A binding site lined with lysines and arginines, yet interrupted by methionines and leucines, poses a mixed chemical problem: a partner must accommodate charged, nonpolar and exposed backbone groups side by side. Here the site belongs to Cys-tRNA(Pro)/Cys-tRNA(Cys) deacylase from Alphaproteobacteria, and the partner is an 84-residue minibinder. All structures and binding outcomes described here are computed, not measured.

Target sequence: MDFPERATMSETIETPTTQFLTAHGVAFTLHDYDYVSDPGKIGLHAAAGIGIDQNKVFKTLMVEIDKKQIVCVAIPVHKKMDLKKVAALFGGRNARMLGAEKAEALTGFKVGGISPFGARTQVPVVLDESVLKLDTLYINGGGRGLVVALKPVDAIQCVNARTADVTVPDA

Starting binder: MKILEELRKEPDKFYDPEEIVKEMKKRGYSKEEILKNFEEFVEFAKKNPDLYDKADEFEAIIFHYIDQYGYDGFIKLIKKILNQ

Predicted complex (target, then binder):
Amino acid sequence: MDFPERATMSETIETPTTQFLTAHGVAFTLHDYDYVSDPGKIGLHAAAGIGIDQNKVFKTLMVEIDKKQIVCVAIPVHKKMDLKKVAALFGGRNARMLGAEKAEALTGFKVGGISPFGARTQVPVVLDESVLKLDTLYINGGGRGLVVALKPVDAIQCVNARTADVTVPDA
Amino acid sequence: MKILEELRKEPDKFYDPEEIVKEMKKRGYSKEEILKNFEEFVEFAKKNPDLYDKADEFEAIIFHYIDQYGYDGFIKLIKKILNQ
């Protein structure tokens, strides 16, 4: 089997995320792990399950600002999101997490597998600025237990992401 | 967790646990009643792991902080808020 048209075209698992990346000509690899719904540790389980440094693995969260604007924010799995910074970035005052039903209806993904790539409804995407230090970004692959690995520049470009400091400083 | 269920009917009032606790105090609940409500929620969530994945708008406020601090860390946060 010579070089397939795209490396990911031969994979047996496809999600809206992998289809989106393929359609945009973005090279990526797909990684799977055993999903565990364990609040506080979901992203750490993902990093451990794929054997990757947690600084390179981002979690994707849906955020509502001032009950008006919904944005997609991705930060390293071991970091805490600073909702005040997220709100301020969009000229807002307050932010909170979107509920599961609304997030799933908006994105077409299940909570725990929400990806910035290939969502049903496009919203602004913010990647924590630490992404700029990475050679490879590992991020939700559009399904629970799925991670895509891709170049940060490709991730930023394909969804016109903003990069900003949106995490709580380490203690 | 009867107090949290009352507040759950008005999720748009709240952005964080501090606002939830403030409303519970405004309604006349004691620190002990407030803490017990959060402890019951945490014990329920531990026994029902799918709750996180199906969290409604109100529960998502709480689970954000559980996700950031863990179950025990969240209860410590509530105790800190109550001592303000």

Each candidate is made by changing the reference, which is the best binder so far and initially the starting design. Changes carry forward only when a candidate becomes the new reference.

## Candidate 1: Ala60Leu

Ala60Leu, in binder helix 5, is far inferior by the score. Alanine rests against target Met97, whereas leucine meets target Ala100. Binder Phe14 and Glu57 also lose their hydrogen bonds to target Arg96 and Gly99, suggesting that the added bulk disturbs the surrounding fit.

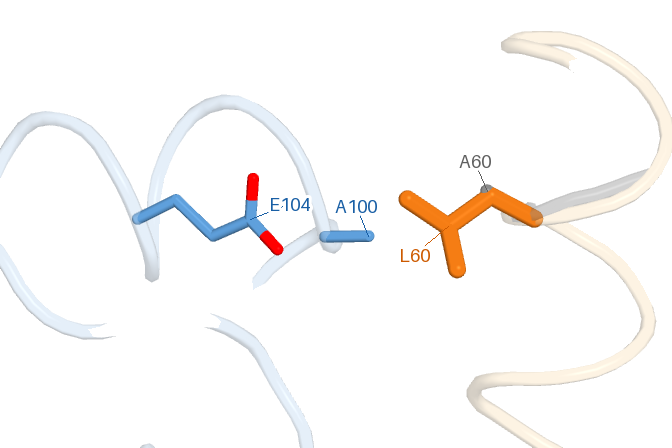
Ala60Leu near target Ala100 and Glu104, with the old binder overlaid on the new pose, the old side chain gray, the new one orange and target residues blue. Each close-up shows one of several predicted models, with close polar atoms joined by dashes; a bond that most other predictions lack is treated as absent in the text.

## Candidate 2: Tyr65Trp

Also in helix 5, Tyr65Trp scores as inferior to the reference. Tyrosine only grazes target Leu83, while the larger indole settles against it. This added contact leaves the decline unexplained.

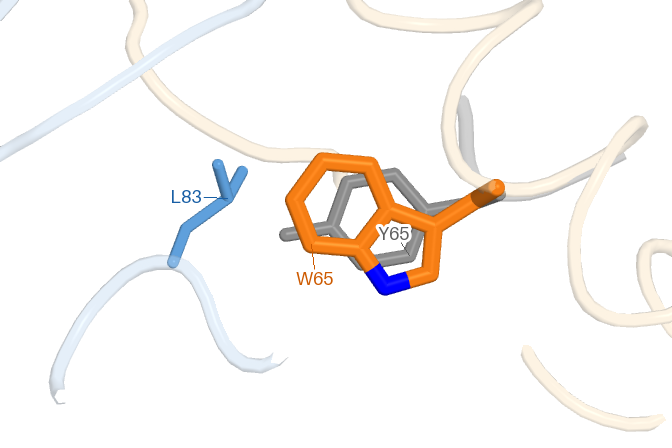
Tyr65Trp beside target Leu83.

## Candidate 3: Ala55Phe and Gln68Tyr

Together, Ala55Phe in a loop and Gln68Tyr in helix 5 give a far inferior score. Phe55 keeps the backbone hydrogen bond with target Ala100 and adds contact with target Gly99. Tyr68 reaches target Val168 but gives up the hydrogen bond to the target Met81 backbone, which binder His64 now makes. Binder Ile61 and Tyr69 lose their packing. Neither change can be assigned the loss from this pair alone.

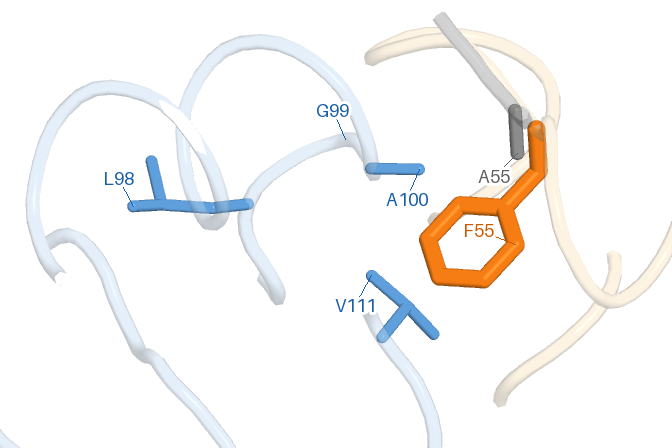
Ala55Phe with target Leu98, Gly99, Ala100 and Val111.

## Candidate 4: Glu57Arg

The charge reversal Glu57Arg, in helix 5, is markedly inferior by the score. Although close to the acidic target Glu64, glutamate hydrogen-bonds to the target Gly99 backbone and lies against target Lys102. Arginine loses both interactions and brings positive charge near target Arg96 and Lys102, so repulsion probably adds to the cost.

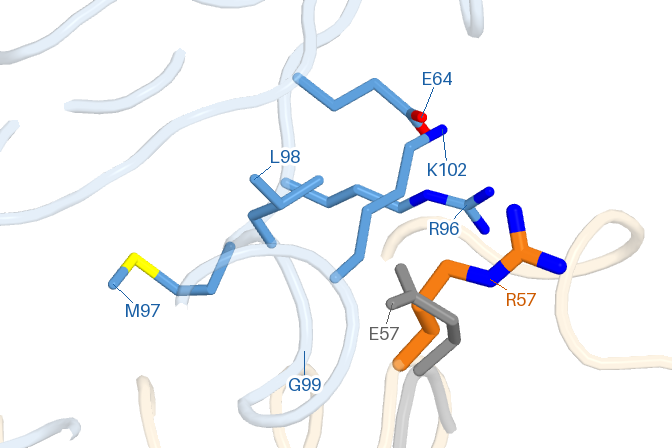
Glu57Arg among target Glu64, Arg96, Gly99 and Lys102.

## Candidate 5: Tyr15Trp

The loop change Tyr15Trp is superior by the score and gives a new reference. Tyrosine hydrogen-bonds to target Lys67 and lies across target Lys67, Asn94, Ala95 and Arg96. Tryptophan forfeits the bond but keeps that packing and extends it to target Asp66. The broader ring appears to be worth more here than the hydroxyl.

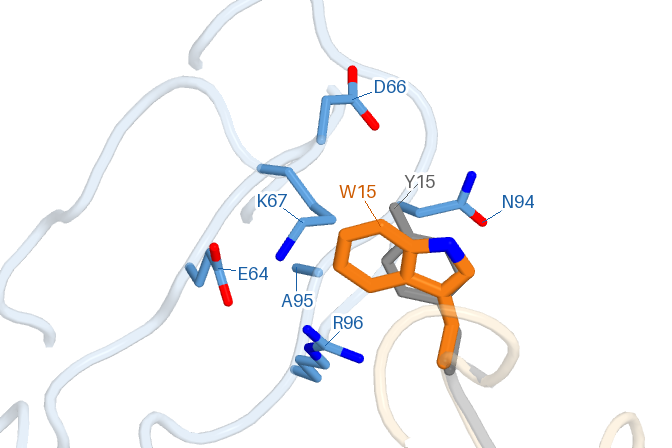
Tyr15Trp with target Asp66, Lys67, Asn94, Ala95 and Arg96.

## Candidate 6: Gln68Tyr

On its own, Gln68Tyr scores as inferior to the new reference. The ring stays against target Lys80 and adds target Lys79, but the hydrogen bond to the target Met81 backbone disappears. Gains elsewhere, including a hydrogen bond from binder Tyr69 to target Lys80, apparently do not replace the glutamine amide.

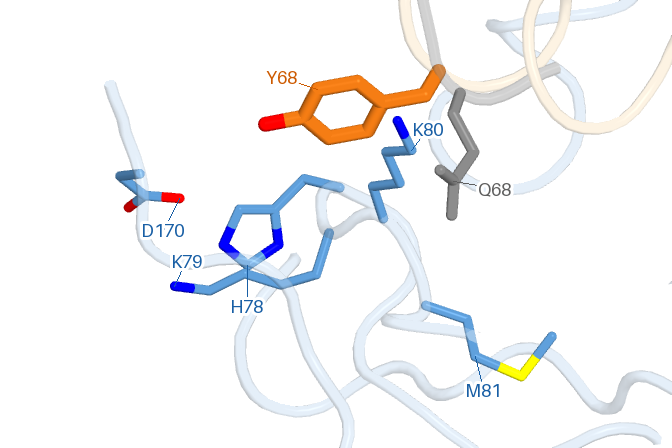
Gln68Tyr near target Lys79, Lys80 and Met81.

## Candidate 7: Tyr69Phe

Removing a hydroxyl from helix 5 with Tyr69Phe yields an inferior score. Tyrosine leans on target Lys80, while phenylalanine has no lasting target contact. Neighbouring binder Gln68 also loses its bond to target Met81, although binder Asp67 gains a salt bridge to target Lys59. The hydroxyl may help hold this end of the helix in place.

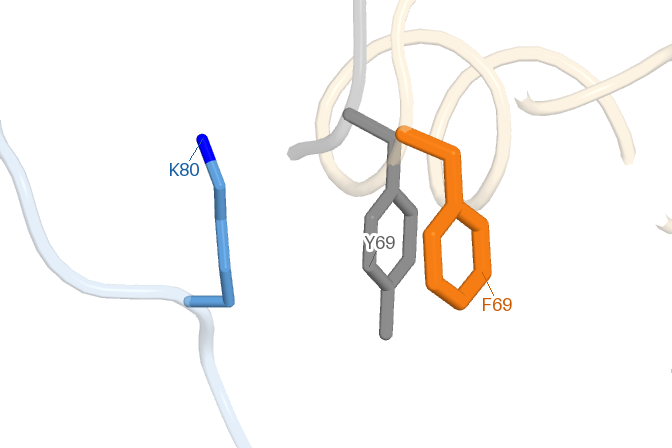
Tyr69Phe with target Lys80.

## Candidate 8: Lys54Ile

Lys54Ile, in helix 4, is about equivalent by the score and is not retained. Both side chains merely brush target Ala100, consistent with a peripheral position. A new salt bridge between binder Asp67 and target Lys59 brings no evident net benefit.

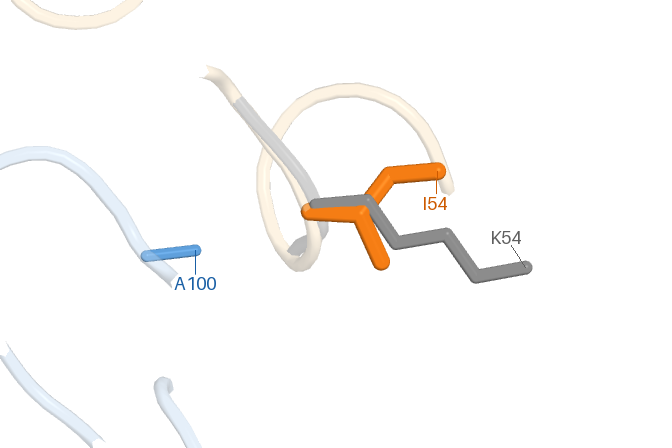
Lys54Ile beside target Ala100.

## Candidate 9: Phe14Asp

With the loop change Phe14Asp, the score is far inferior. The Phe14 backbone hydrogen-bonds to target Arg96 in the reference, but the candidate cannot be placed reliably, so its contacts are unknown.

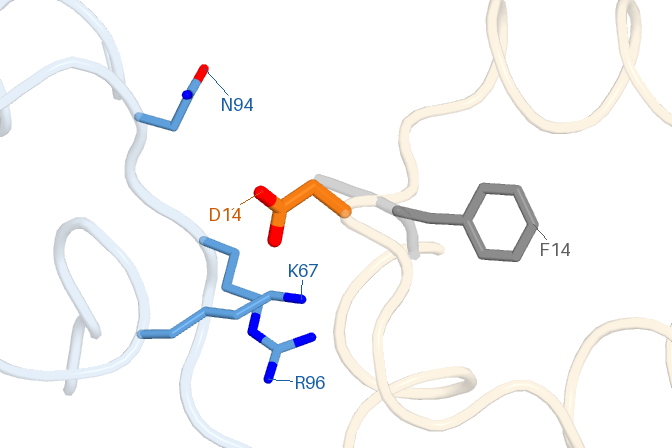
Phe14Asp with target Lys67, Asn94 and Arg96.

## Candidate 10: Phe14Met

Phe14Met keeps the position nonpolar and is also far inferior by the score. The backbone bond to target Arg96 survives, so the contacts do not account for the loss. One possibility is that the phenyl ring supports the shape of the binder's own loop.

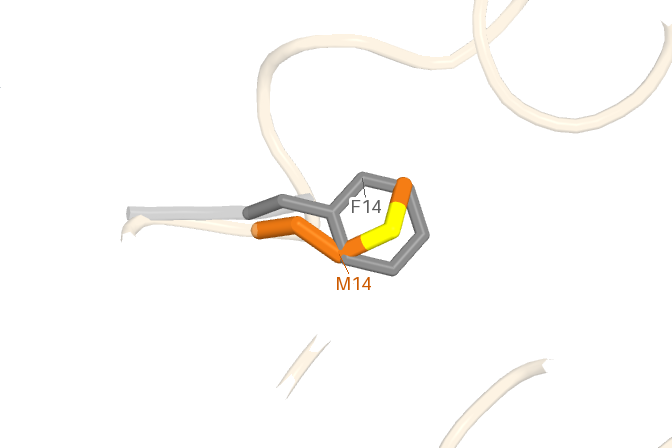
Phe14Met, with no target residue near enough to be drawn.

## Candidate 11: Glu57Asn and Gly70Ser

Combining Glu57Asn with the loop change Gly70Ser proves inferior by the score. Asn57 preserves the bond to the target Gly99 backbone but lacks the negative charge and the packing against target Lys102. Gly70 skims target Pro39 and Gly40, whereas serine makes no persistent contact. Either change could be responsible.

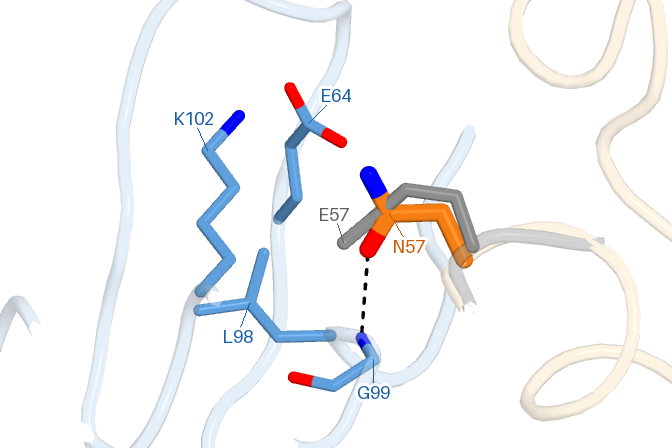
Glu57Asn near target Glu64, Leu98, Gly99 and Lys102.

## Candidate 12: Asp53Glu

Asp53Glu, in helix 4, earns a superior score and joins Trp15 in the reference. Both acids hydrogen-bond to target Tyr35 and Ser37 and touch target Arg144. Glutamate loses the salt bridge to that arginine but adds packing against target Tyr35 and Val111, suggesting that its extra methylene fills the space better.

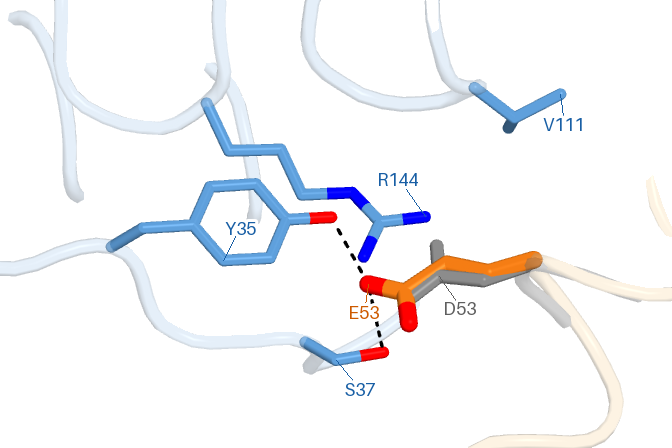
Asp53Glu among target Tyr35, Ser37, Val111 and Arg144.

## Candidate 13: Ala60Lys and Gln68Val

The helix 5 pair Ala60Lys and Gln68Val is greatly inferior by the score. Lys60 still touches target Met97, while Val68 trades target Lys80 and Met81, including the backbone bond, for target Val168. Helix 4 loses contacts too, among them the bond from binder Pro49 to target Ser37. Crowding at position 60 and the missing amide are both plausible causes, but they are not separated here.

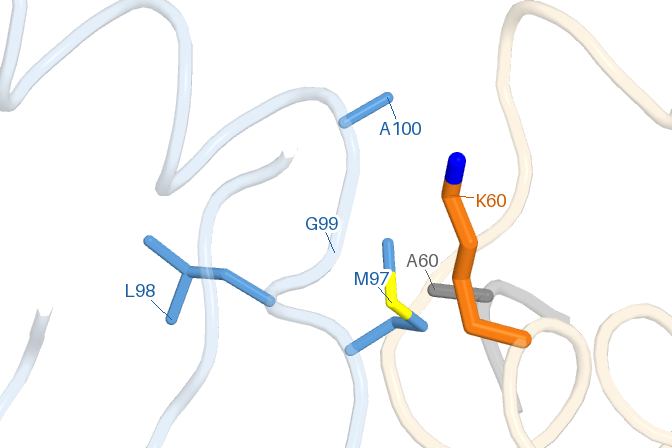
Ala60Lys alongside target Met97, Leu98, Gly99 and Ala100.

## Candidate 14: Glu19Asp and His64Phe

The candidate carrying Glu19Asp in helix 2 and His64Phe in helix 5 is superior by the score, and both changes enter the reference. Position 19 has no sustained target contact before or after. His64 touches target Leu83 and Met97, and phenylalanine additionally reaches target Leu61 and Met81. A nonpolar ring on this hydrophobic patch is chemically sensible, although neither change is tested alone.

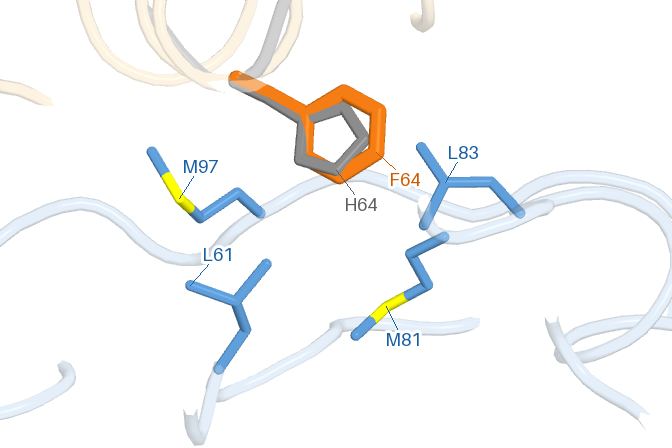
His64Phe with target Leu61, Met81, Leu83 and Met97.

## Candidate 15: Ile61Glu

By the score, Ile61Glu in helix 5 is inferior. Isoleucine lies against target Arg96, whereas glutamate hardly reaches it and forms no salt bridge. Nonpolar packing seems more useful at this position than an opposite charge.

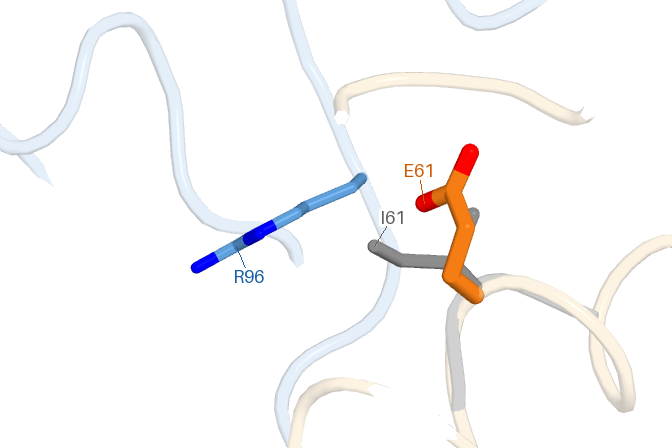
Ile61Glu beside target Arg96.

## Candidate 16: Asp67Leu

Asp67Leu, in helix 5, leaves the score roughly level, and the reference stands. A hydrogen bond to the target Gly40 backbone gives way to packing against target Pro39 and Met97, while binder Glu53 rearranges its contacts. The gains and losses may simply cancel.

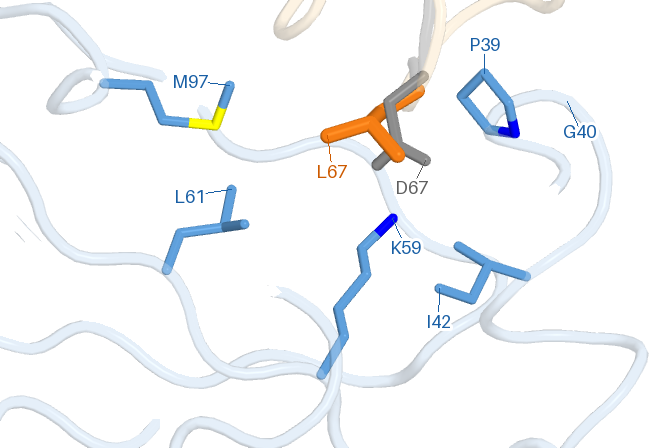
Asp67Leu near target Pro39, Gly40, Lys59 and Met97.

## Candidate 17: Phe14Ile and Ala60Val

Phe14Ile together with Ala60Val scores as inferior. Ile14 retains the backbone bond to target Arg96. Val60 extends its contact from target Met97 to target Leu98 and Gly99, while binder Glu57 loses its packing against target Lys102. The result agrees with earlier losses at both positions, without showing how much each contributes.

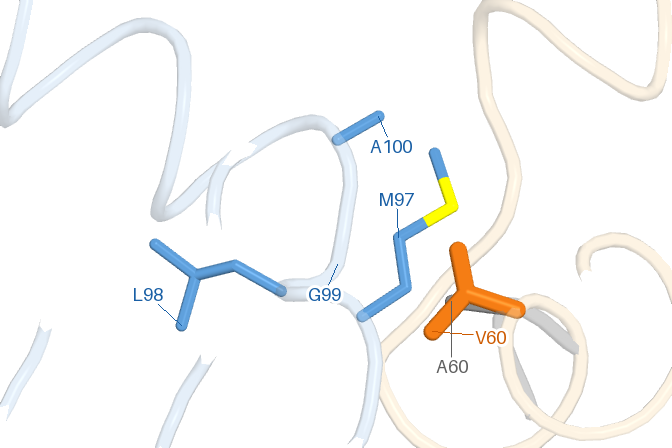
Ala60Val alongside target Met97, Leu98, Gly99 and Ala100.

## Candidate 18: Lys54Tyr

Lys54Tyr scores about even with the reference and is not carried forward. Like lysine, tyrosine only grazes target Ala100, and its added contact with target Arg144 is equally slight. Position 54 again appears tolerant.

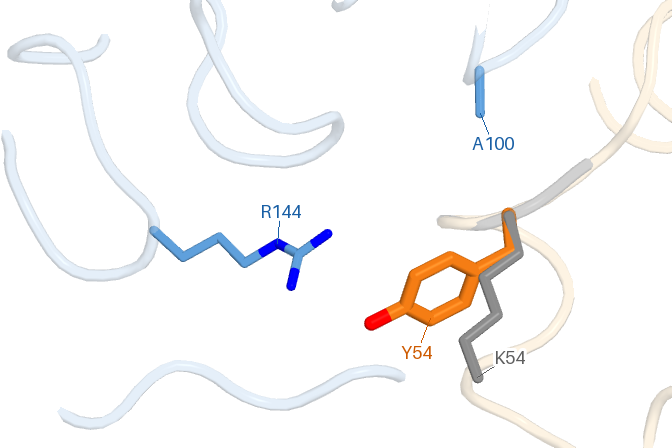
Lys54Tyr with target Ala100 and Arg144.

## Resulting design

The best design overall is candidate 14, which carries Tyr15Trp, Glu19Asp, Asp53Glu and His64Phe. It is far superior to the starting binder by the score, and its interface is predicted with confidence.

Final binder: MKILEELRKEPDKFWDPEDIVKEMKKRGYSKEEILKNFEEFVEFAKKNPDLYEKADEFEAIIFFYIDQYGYDGFIKLIKKILNQ

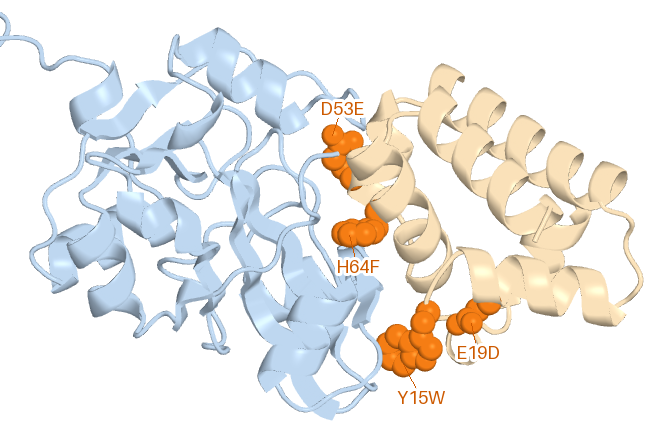
The final complex, with the target pale blue, the binder pale orange and side chains that differ from the start shown as orange spheres.

## What the target asks of a binder

The predictions favor close packing in three regions. Binder position 15 suits a broad aromatic, tryptophan, spanning target Asp66, Lys67 and Asn94 to Arg96. Position 53 suits glutamate, which hydrogen-bonds to target Tyr35 and Ser37 while reaching target Val111. At position 64, the favored design sets phenylalanine on target Leu61, Met81, Leu83 and Met97, though that gain is seen only alongside Glu19Asp.

Around these, the predictions favor keeping binder Phe14, a small Ala60 against target Met97, an acidic Glu57 near target Lys102 and a nonpolar Ile61 against target Arg96. They also favor the amide of binder Gln68 on the target Met81 backbone, with binder Tyr69 beside target Lys80. Binder positions 54 and 67 tolerate the replacements tried.

The changes predicted to be unfavorable are added bulk at binder position 60, positive charge at 57, an acid at 61, tryptophan at 65, and loss of the Phe14 ring, the Gln68 amide or the Tyr69 hydroxyl.